# A nanobody against a DUF1416 domain

The surface this nanobody covers is made mostly of strands, with hydrophobic side chains exposed among charged ones. It belongs to a DUF1416 domain-containing protein from Mycobacteriaceae. All structures and binding effects here are computed, not measured.

Target sequence: MPASVDLEKETVVTGRVVDHDGQAVGGAFVRLLDSSGEFTAEVVASATGEFRFFAAPGSWTLRALSKAGNGDAVVSPSGAGIHEVDIKIG

Starting nanobody: QLQLVESGGGLVQAGGSMRLSCAASGSISNNIMGWHRQAPGKQRELVAAIGLTGTIYDDSVKGRFTISRDNTKNTVYLQMNSLKVEDTAVYYCARWEDTARSEDEYWGQGTQVTVSS

This is the structural model for those sequences.
């Protein structure tokens, strides 16, 4: 059963894991780390590199770990809605 | 500081099986844990990794090796089936986030696996 997303109340962080050439990196672990660097959540990116988290507004670090390398990105959603950020491996 | 100790290696004939264990001194339930290997003259490479939601395998071992964990025992396993001479290496267990820094200080002694024809 798919869950509905209320974009008026939910804060969604989404994006793709990509390599140096901008190519999607599928099957990577993607971790959501809070402002203290503490683990909050983890997903495996889709075959096309896509990931999604529900996260409260604030400062977050996304960390991707893959066979092709690792990477980090920072995202700071200020409120509800979709907040897109790609994570570059390498 | 978390301690990781690899065990279970040894000599095995090609086509055989072997199970490696990685005992952690503390909780690893929130970590991505990995098995890596290093053959003589080669760089260390990821073999398999296990996180909260899934696993990743190198193509050379897919279908033959299985990574698993028992969080109540703080232990990670690598079941190796259909072993080939090419699998000969020292096998290392690590928290994968530690290995991203390319620092040799994060690697222990490992456990030797030798596959004979």
């Amino acid at each position: 059963m798919p869950a509905s997303v209320d974009l008026e109340k939910e804060t969604v962080v989404t994006g793709r894991v990509v390599d140096h050439d901008g190519q999607a990196v599928g099957g990577a672990f993607v971790r959501l780390l809070d402002s203290s660097g503490e683990f909050t959540a983890e997903v495996v990116a889709s075959a096309t590199g896509e990931f999604r988290f529900f996260a409260a507004p604030g400062s977050w670090t996304l960390r991707a770990l893959s066979k092709a390398g690792n990477g980090d990105a920072v995202v700071s959603p200020s409120g509800a809605g979709i907040h897109e950020v790609d994570i570059k491996i390498g | 500081q978390l301690q990781l100790v690899e065990s279970g290696g040894g000599l095995v004939q090609a086509g055989g099986s072997m199970r490696l264990s990685c005992a952690a001194s503390g909780s690893i339930s929130n970590n991505i844990m990995g098995w890596h290997r290093q053959a003589p003259g080669k760089q260390r490479e990821l073999v398999a990794a296990i996180g909260l939601t899934g696993t990743i395998y190198d193509d050379s071992v897919k279908g033959r090796f299985t990574i698993s964990r028992d969080n109540t025992k703080n232990t990670v396993y690598l079941q190796m089936n259909s072993l080939k001479v090419e699998d000969t290496a020292v096998y290392y267990c690590a928290r994968w986030e530690d290995t991203a820094r390319s620092e040799d200080e994060y690697w222990g002694q490992g456990t030797q696996v030798t596959v004979s024809s």

Numbering is sequential along each chain and follows no antibody scheme. Each candidate edits the template, meaning the best nanobody so far.

## 1. Gly51Ala

In the binder's CDR2, Gly51 only grazes target Phe29 and Glu42. What does Gly51Ala do?

Result: Predicted binding is stronger, and this candidate becomes the template. Ala51 rests against target Phe29, and binder Thr53 gains a hydrogen bond to target Glu42. The added methyl probably improves the local fit in this pose.

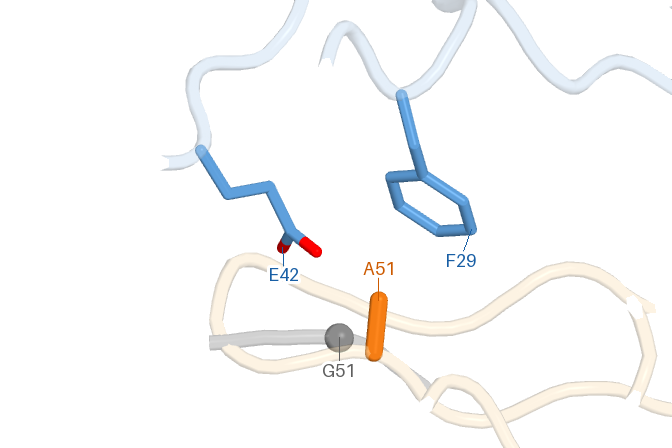
Gly51Ala beside target Phe29 and Glu42, with the old side chain gray, the new one orange and target residues blue. Each close-up shows one of several predicted models, with close polar atoms joined by dashes; some don't hold up in repeat predictions, and the text doesn't count them.

## 2. Ile32Glu, Tyr57Phe, Arg101Lys

Binder Ile32 lies against target Phe29, Arg31 and Leu65, while binder Tyr57 brushes target Lys67 and binder Arg101 sits near the like-charged target Arg63. How do Ile32Glu, Tyr57Phe and Arg101Lys fare together?

Result: Computed binding goes down sharply, and no reliable pose emerges. A carboxylate against hydrophobic side chains is a plausible cause, but no edit is isolated.

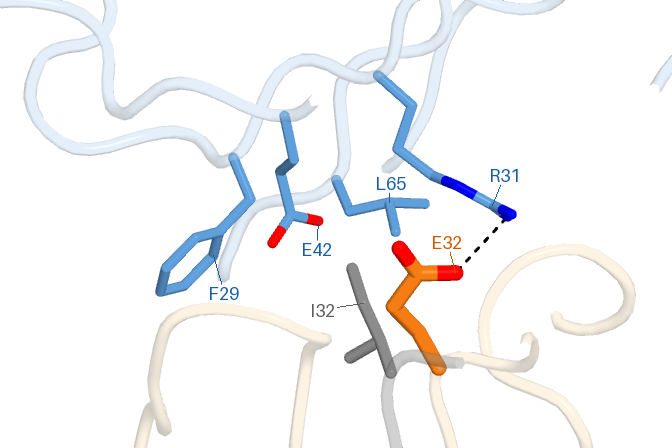
Ile32Glu with target Phe29, Arg31, Glu42 and Leu65.

## 3. Asn30Glu, Ala51Asn, Trp96Asn

Binder Asn30 touches target Phe39 and makes a backbone hydrogen bond to target Arg31. Binder Ala51 and Trp96 meet target Phe29, with Trp96 also reaching target Leu65 and Ser66. What follows from Asn30Glu, Ala51Asn and Trp96Asn?

Result: The modelled interaction gets much weaker. The binder cannot be placed with confidence, so lost hydrophobic packing is only a possible explanation.

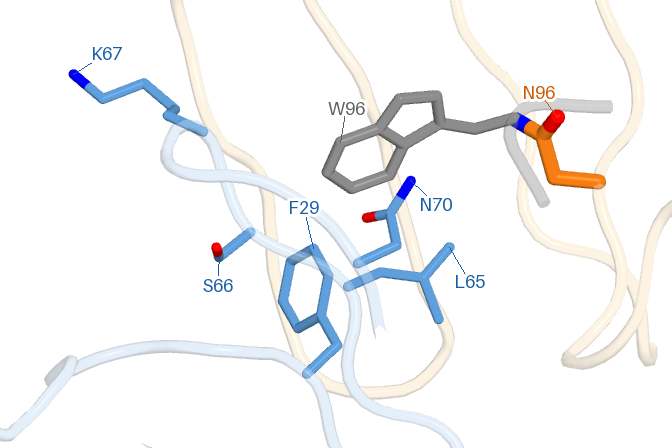
Trp96Asn, laid onto the template's pose, with target Phe29, Leu65 and Ser66.

## 4. Asn30Leu, Ala51Gly, Glu103Leu

Binder Asn30 and Ala51 have the contacts just described, while Glu103 in CDR3 has no lasting partner. What happens with Asn30Leu, Ala51Gly and Glu103Leu?

Result: The combination is expected to help and becomes the template. The pose shifts: Leu103 meets target Leu65 and Asn70, and binder Asp98 gains a salt bridge to target Arg31. Leu30 keeps its predecessor's contacts, while Gly51 loses its packing. The new CDR3 contacts may outweigh that loss, though the credit cannot be divided.

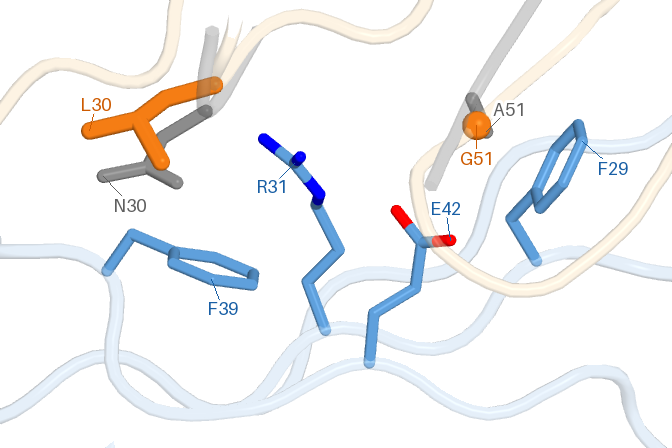
Asn30Leu and Ala51Gly with target Phe29, Arg31, Phe39 and Glu42.

## 5. Asp98Asn

In CDR3, Asp98 forms salt bridges with target Arg31 and Arg63 and touches target Leu33. How does Asp98Asn compare?

Result: Predicted binding is weaker. Asn98 only skims those residues. Because the amide is similar in size, the missing charge is the likely reason.

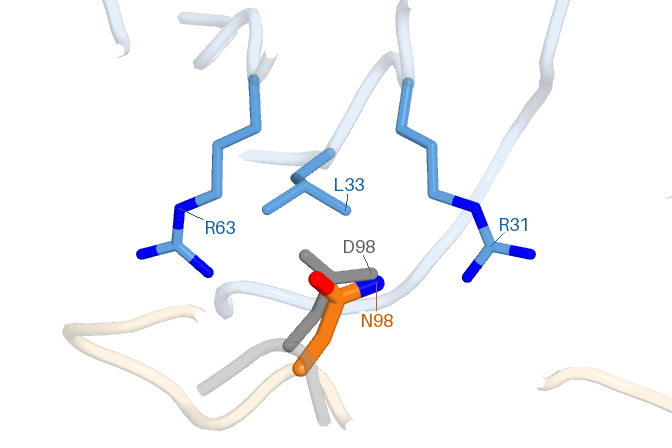
Asp98Asn with target Arg31, Leu33 and Arg63.

## 6. Gly54Met

Gly54 in CDR2 has faint contact with target Phe29, Glu42 and Val44. What is the effect of Gly54Met?

Result: The edit is predicted to be harmful. Met54 settles against target Val44, but binder Thr53 loses a hydrogen bond to target Glu42. The loop may depend on glycine's small size or backbone freedom.

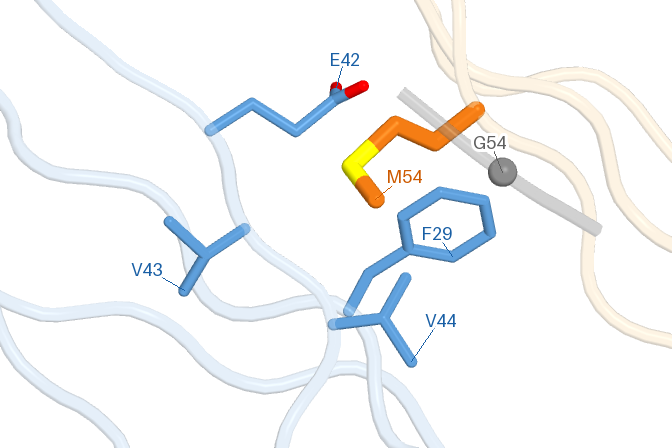
Gly54Met with target Phe29, Glu42, Val43 and Val44.

## 7. Asn31Ser, Ile56Leu, Ser102Asn

Asn31 in CDR1 grazes target Arg31, Ile56 in CDR2 leans on target Phe29, and Ser102 in CDR3 makes a backbone hydrogen bond to target Arg63. What do Asn31Ser, Ile56Leu and Ser102Asn do?

Result: Computed binding goes down. Those contacts persist, and Leu56 also reaches target Ser66 and Lys67, so the contacts do not explain the decline.

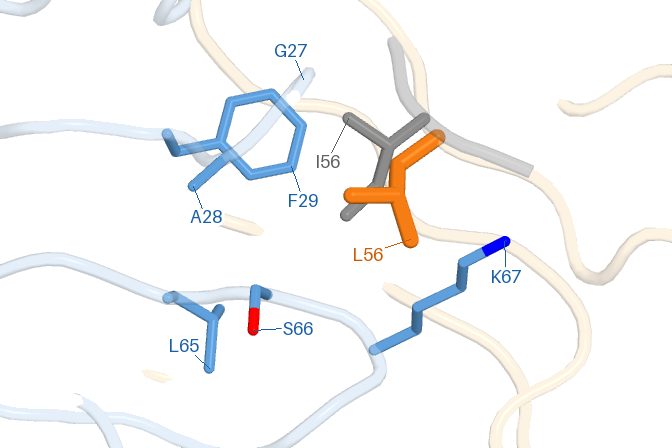
Ile56Leu with target Phe29, Ser66 and Lys67.

## 8. Gly51Ser, Ile56Phe, Asp98Glu

Binder Gly51 lies near target Phe29, binder Ile56 rests on that ring, and binder Asp98 pairs with the target arginines beside Leu33. How do Gly51Ser, Ile56Phe and Asp98Glu perform?

Result: Predicted binding is far weaker. Ser51 hydrogen-bonds to target Glu42, Phe56 meets target Phe29 and Lys67, and Glu98 keeps the salt bridges but leaves target Leu33. Each edit adds bulk, so crowding is possible, but the cause is unresolved.

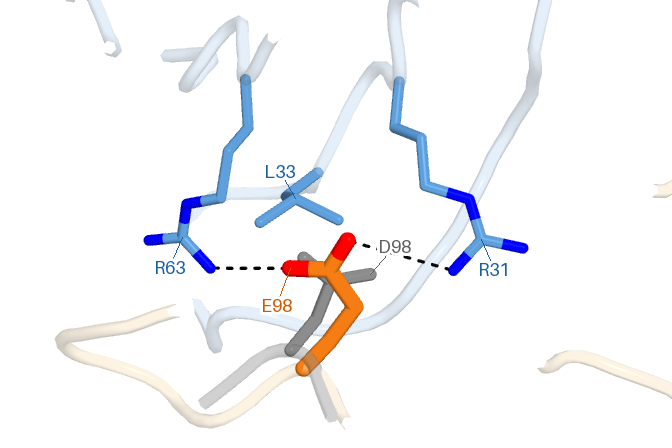
Asp98Glu with target Arg31, Leu33 and Arg63.

## 9. Trp96Val

In the template, Trp96 of CDR3 lies against target Leu65. What does Trp96Val change?

Result: The edit is expected to hurt considerably. Val96 still touches target Leu65, but binder Asp98 loses contact with target Leu33. The large indole may support the shape of CDR3.

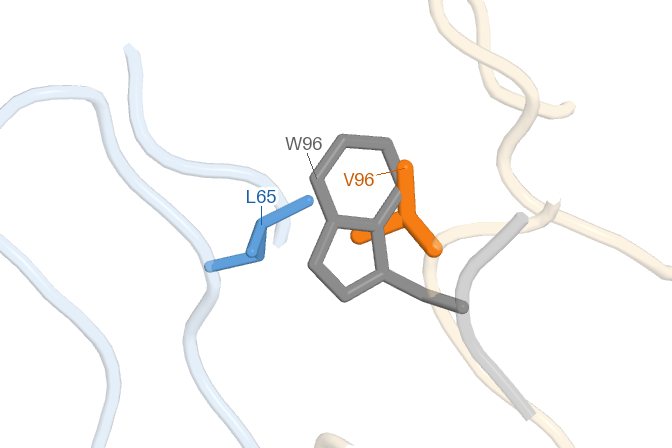
Trp96Val with target Leu65.

## 10. Ser102Tyr

Binder Ser102 makes a backbone hydrogen bond to target Arg63. What happens with Ser102Tyr?

Result: The modelled interaction gets much weaker. Tyr102 has no stable target contact, suggesting that its ring forces the backbone out of bonding position.

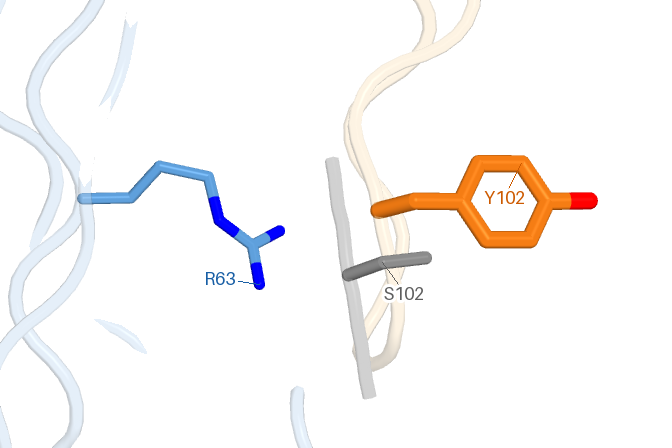
Ser102Tyr with target Arg63.

## 11. Thr55Trp

Thr55 in CDR2 only brushes target Phe29. How does Thr55Trp fare?

Result: The edit is predicted to be harmless but no improvement, so the template stays. Trp55 merely skims target Phe29 and Val44, probably leaving most of its bulk outside the interface.

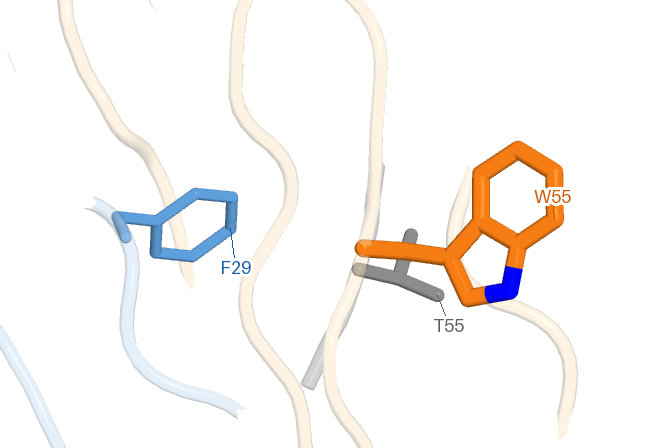
Thr55Trp with target Phe29.

## 12. Asn31Phe

Binder Asn31 makes marginal contact with target Arg31. What follows from Asn31Phe?

Result: Computed binding goes down. Phe31 finds no lasting partner. So small a contact change explains little, though the ring might disturb CDR1.

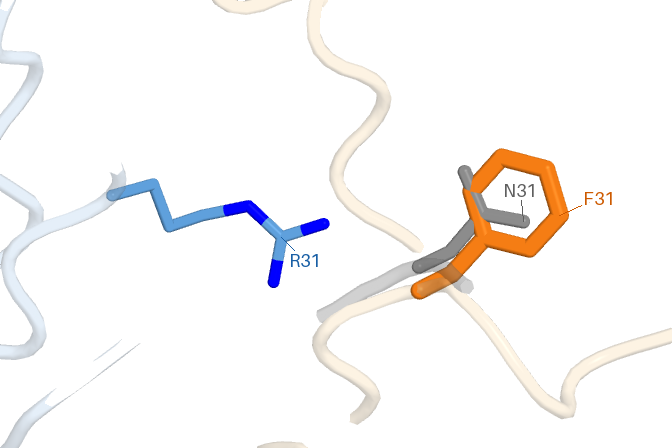
Asn31Phe with target Arg31.

## 13. Leu103Gln

Binder Leu103 sits against target Leu65 and Asn70. What does Leu103Gln do?

Result: Predicted binding is weaker. Gln103 disengages, and binder Thr99 and Ala100 lose their backbone hydrogen bonds to target Arg63. Leucine appears to help position CDR3 in a way the polar glutamine does not.

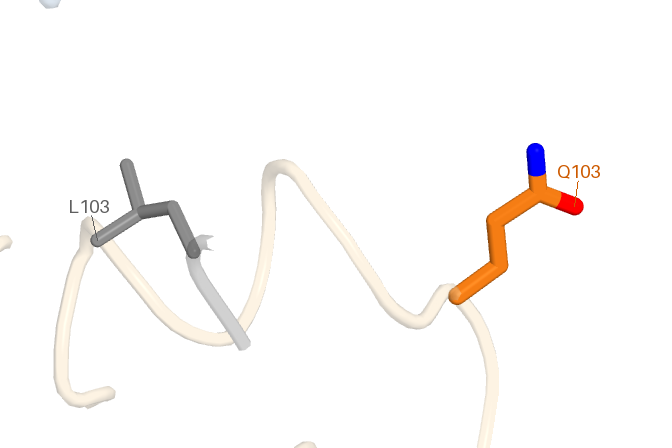
Leu103Gln, with the old binder laid onto the new pose and no target residue close enough to draw.

## 14. Asp98Leu

Binder Asp98 bridges target Arg31 and Arg63 while touching target Leu33. How does Asp98Leu compare?

Result: The edit is expected to hurt. Leu98 lies against the arginines but cannot form salt bridges. As with asparagine, the loss of negative charge probably matters.

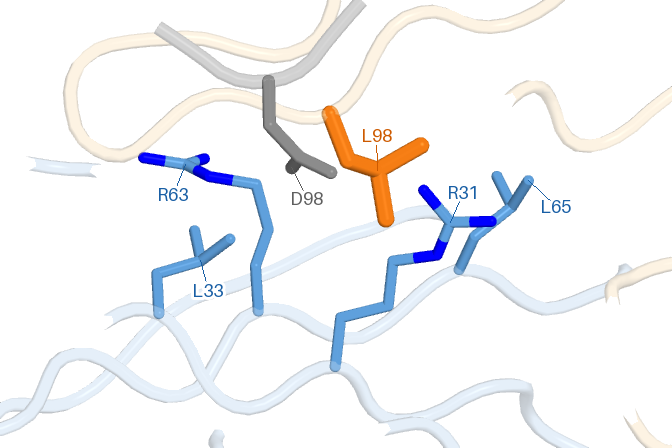
Asp98Leu with target Arg31, Leu33, Arg63 and Leu65.

## 15. Trp96Lys

Binder Trp96 contacts target Leu65. What is the effect of Trp96Lys?

Result: Computed binding goes down steeply. Lys96 still reaches target Leu65, so contacts alone give no explanation. Together with valine, it suggests that the broad, rigid ring is important.

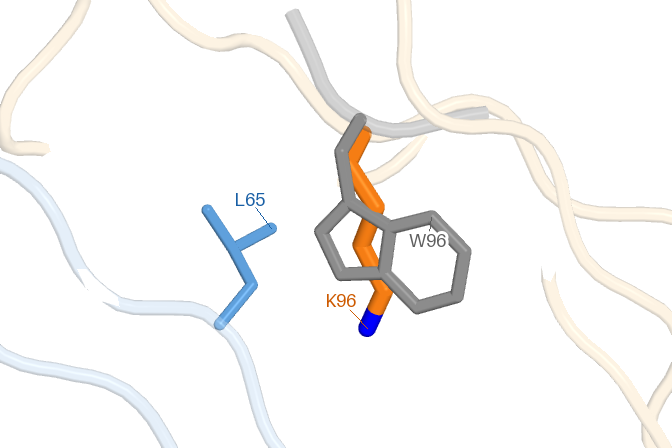
Trp96Lys with target Leu65.

## 16. Ile32Pro

Ile32 in CDR1 nestles against target Phe29, Arg31 and Leu65. What happens with Ile32Pro?

Result: The modelled interaction gets stronger, and the edit joins the template. Pro32 keeps the same partners and binder Leu52 gains packing against target Glu42, although binder Leu103 leaves target Leu65 and binder Thr53 loses a hydrogen bond. Proline may stiffen the loop while preserving a nonpolar contact.

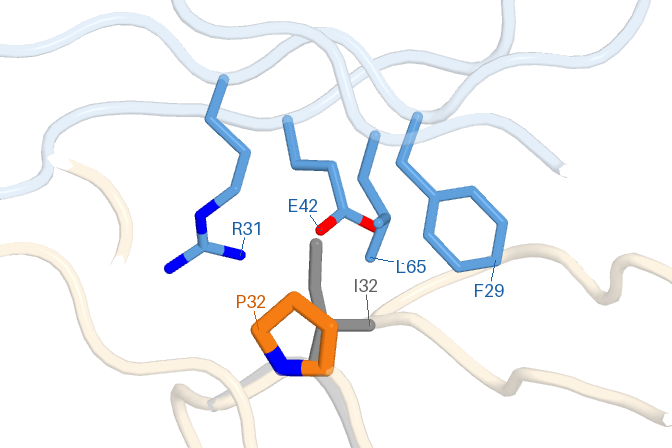
Ile32Pro with target Phe29, Arg31, Glu42 and Leu65.

## What the target wants

The best design is candidate 16, which carries Asn30Leu, Ile32Pro and Glu103Leu, with position 51 back at glycine. Its predicted binding is far stronger than that of the start, and its interface is modelled with moderate confidence.

Final nanobody: QLQLVESGGGLVQAGGSMRLSCAASGSISLNPMGWHRQAPGKQRELVAAIGLTGTIYDDSVKGRFTISRDNTKNTVYLQMNSLKVEDTAVYYCARWEDTARSLDEYWGQGTQVTVSS

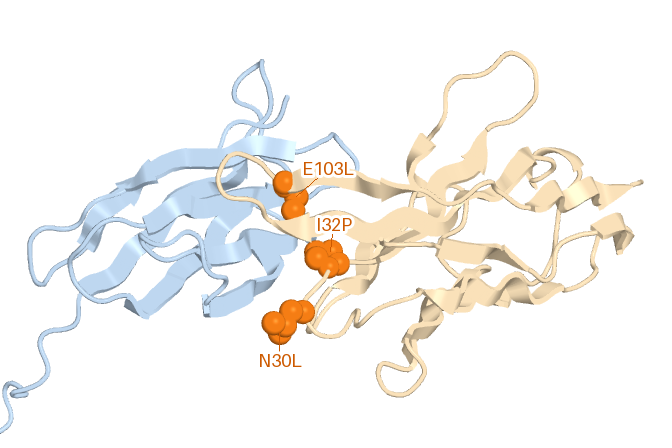
The final complex, with the target pale blue, the binder pale orange and side chains that differ from the start as orange spheres.

The predictions favor nonpolar cover for target Phe29 and Leu65, supplied by binder Pro32, Ala49, Ile56 and the large aromatic Trp96. Binder Leu30 and Leu52 cover target Phe39 and make backbone hydrogen bonds, while framework Leu46 and Asp59 engage target Lys67.

For target Arg31 and Arg63, they favor a negatively charged aspartate at binder position 98. A small residue at 102 and leucine at 103 appear to keep the CDR3 backbone bonded to target Arg63.

They argue against replacing binder Trp96, neutralizing Asp98, making position 103 polar, or adding bulk at 31, 54 or 102, whereas position 55 tolerates a large ring. Extra contacts alone do not ensure stronger predicted binding.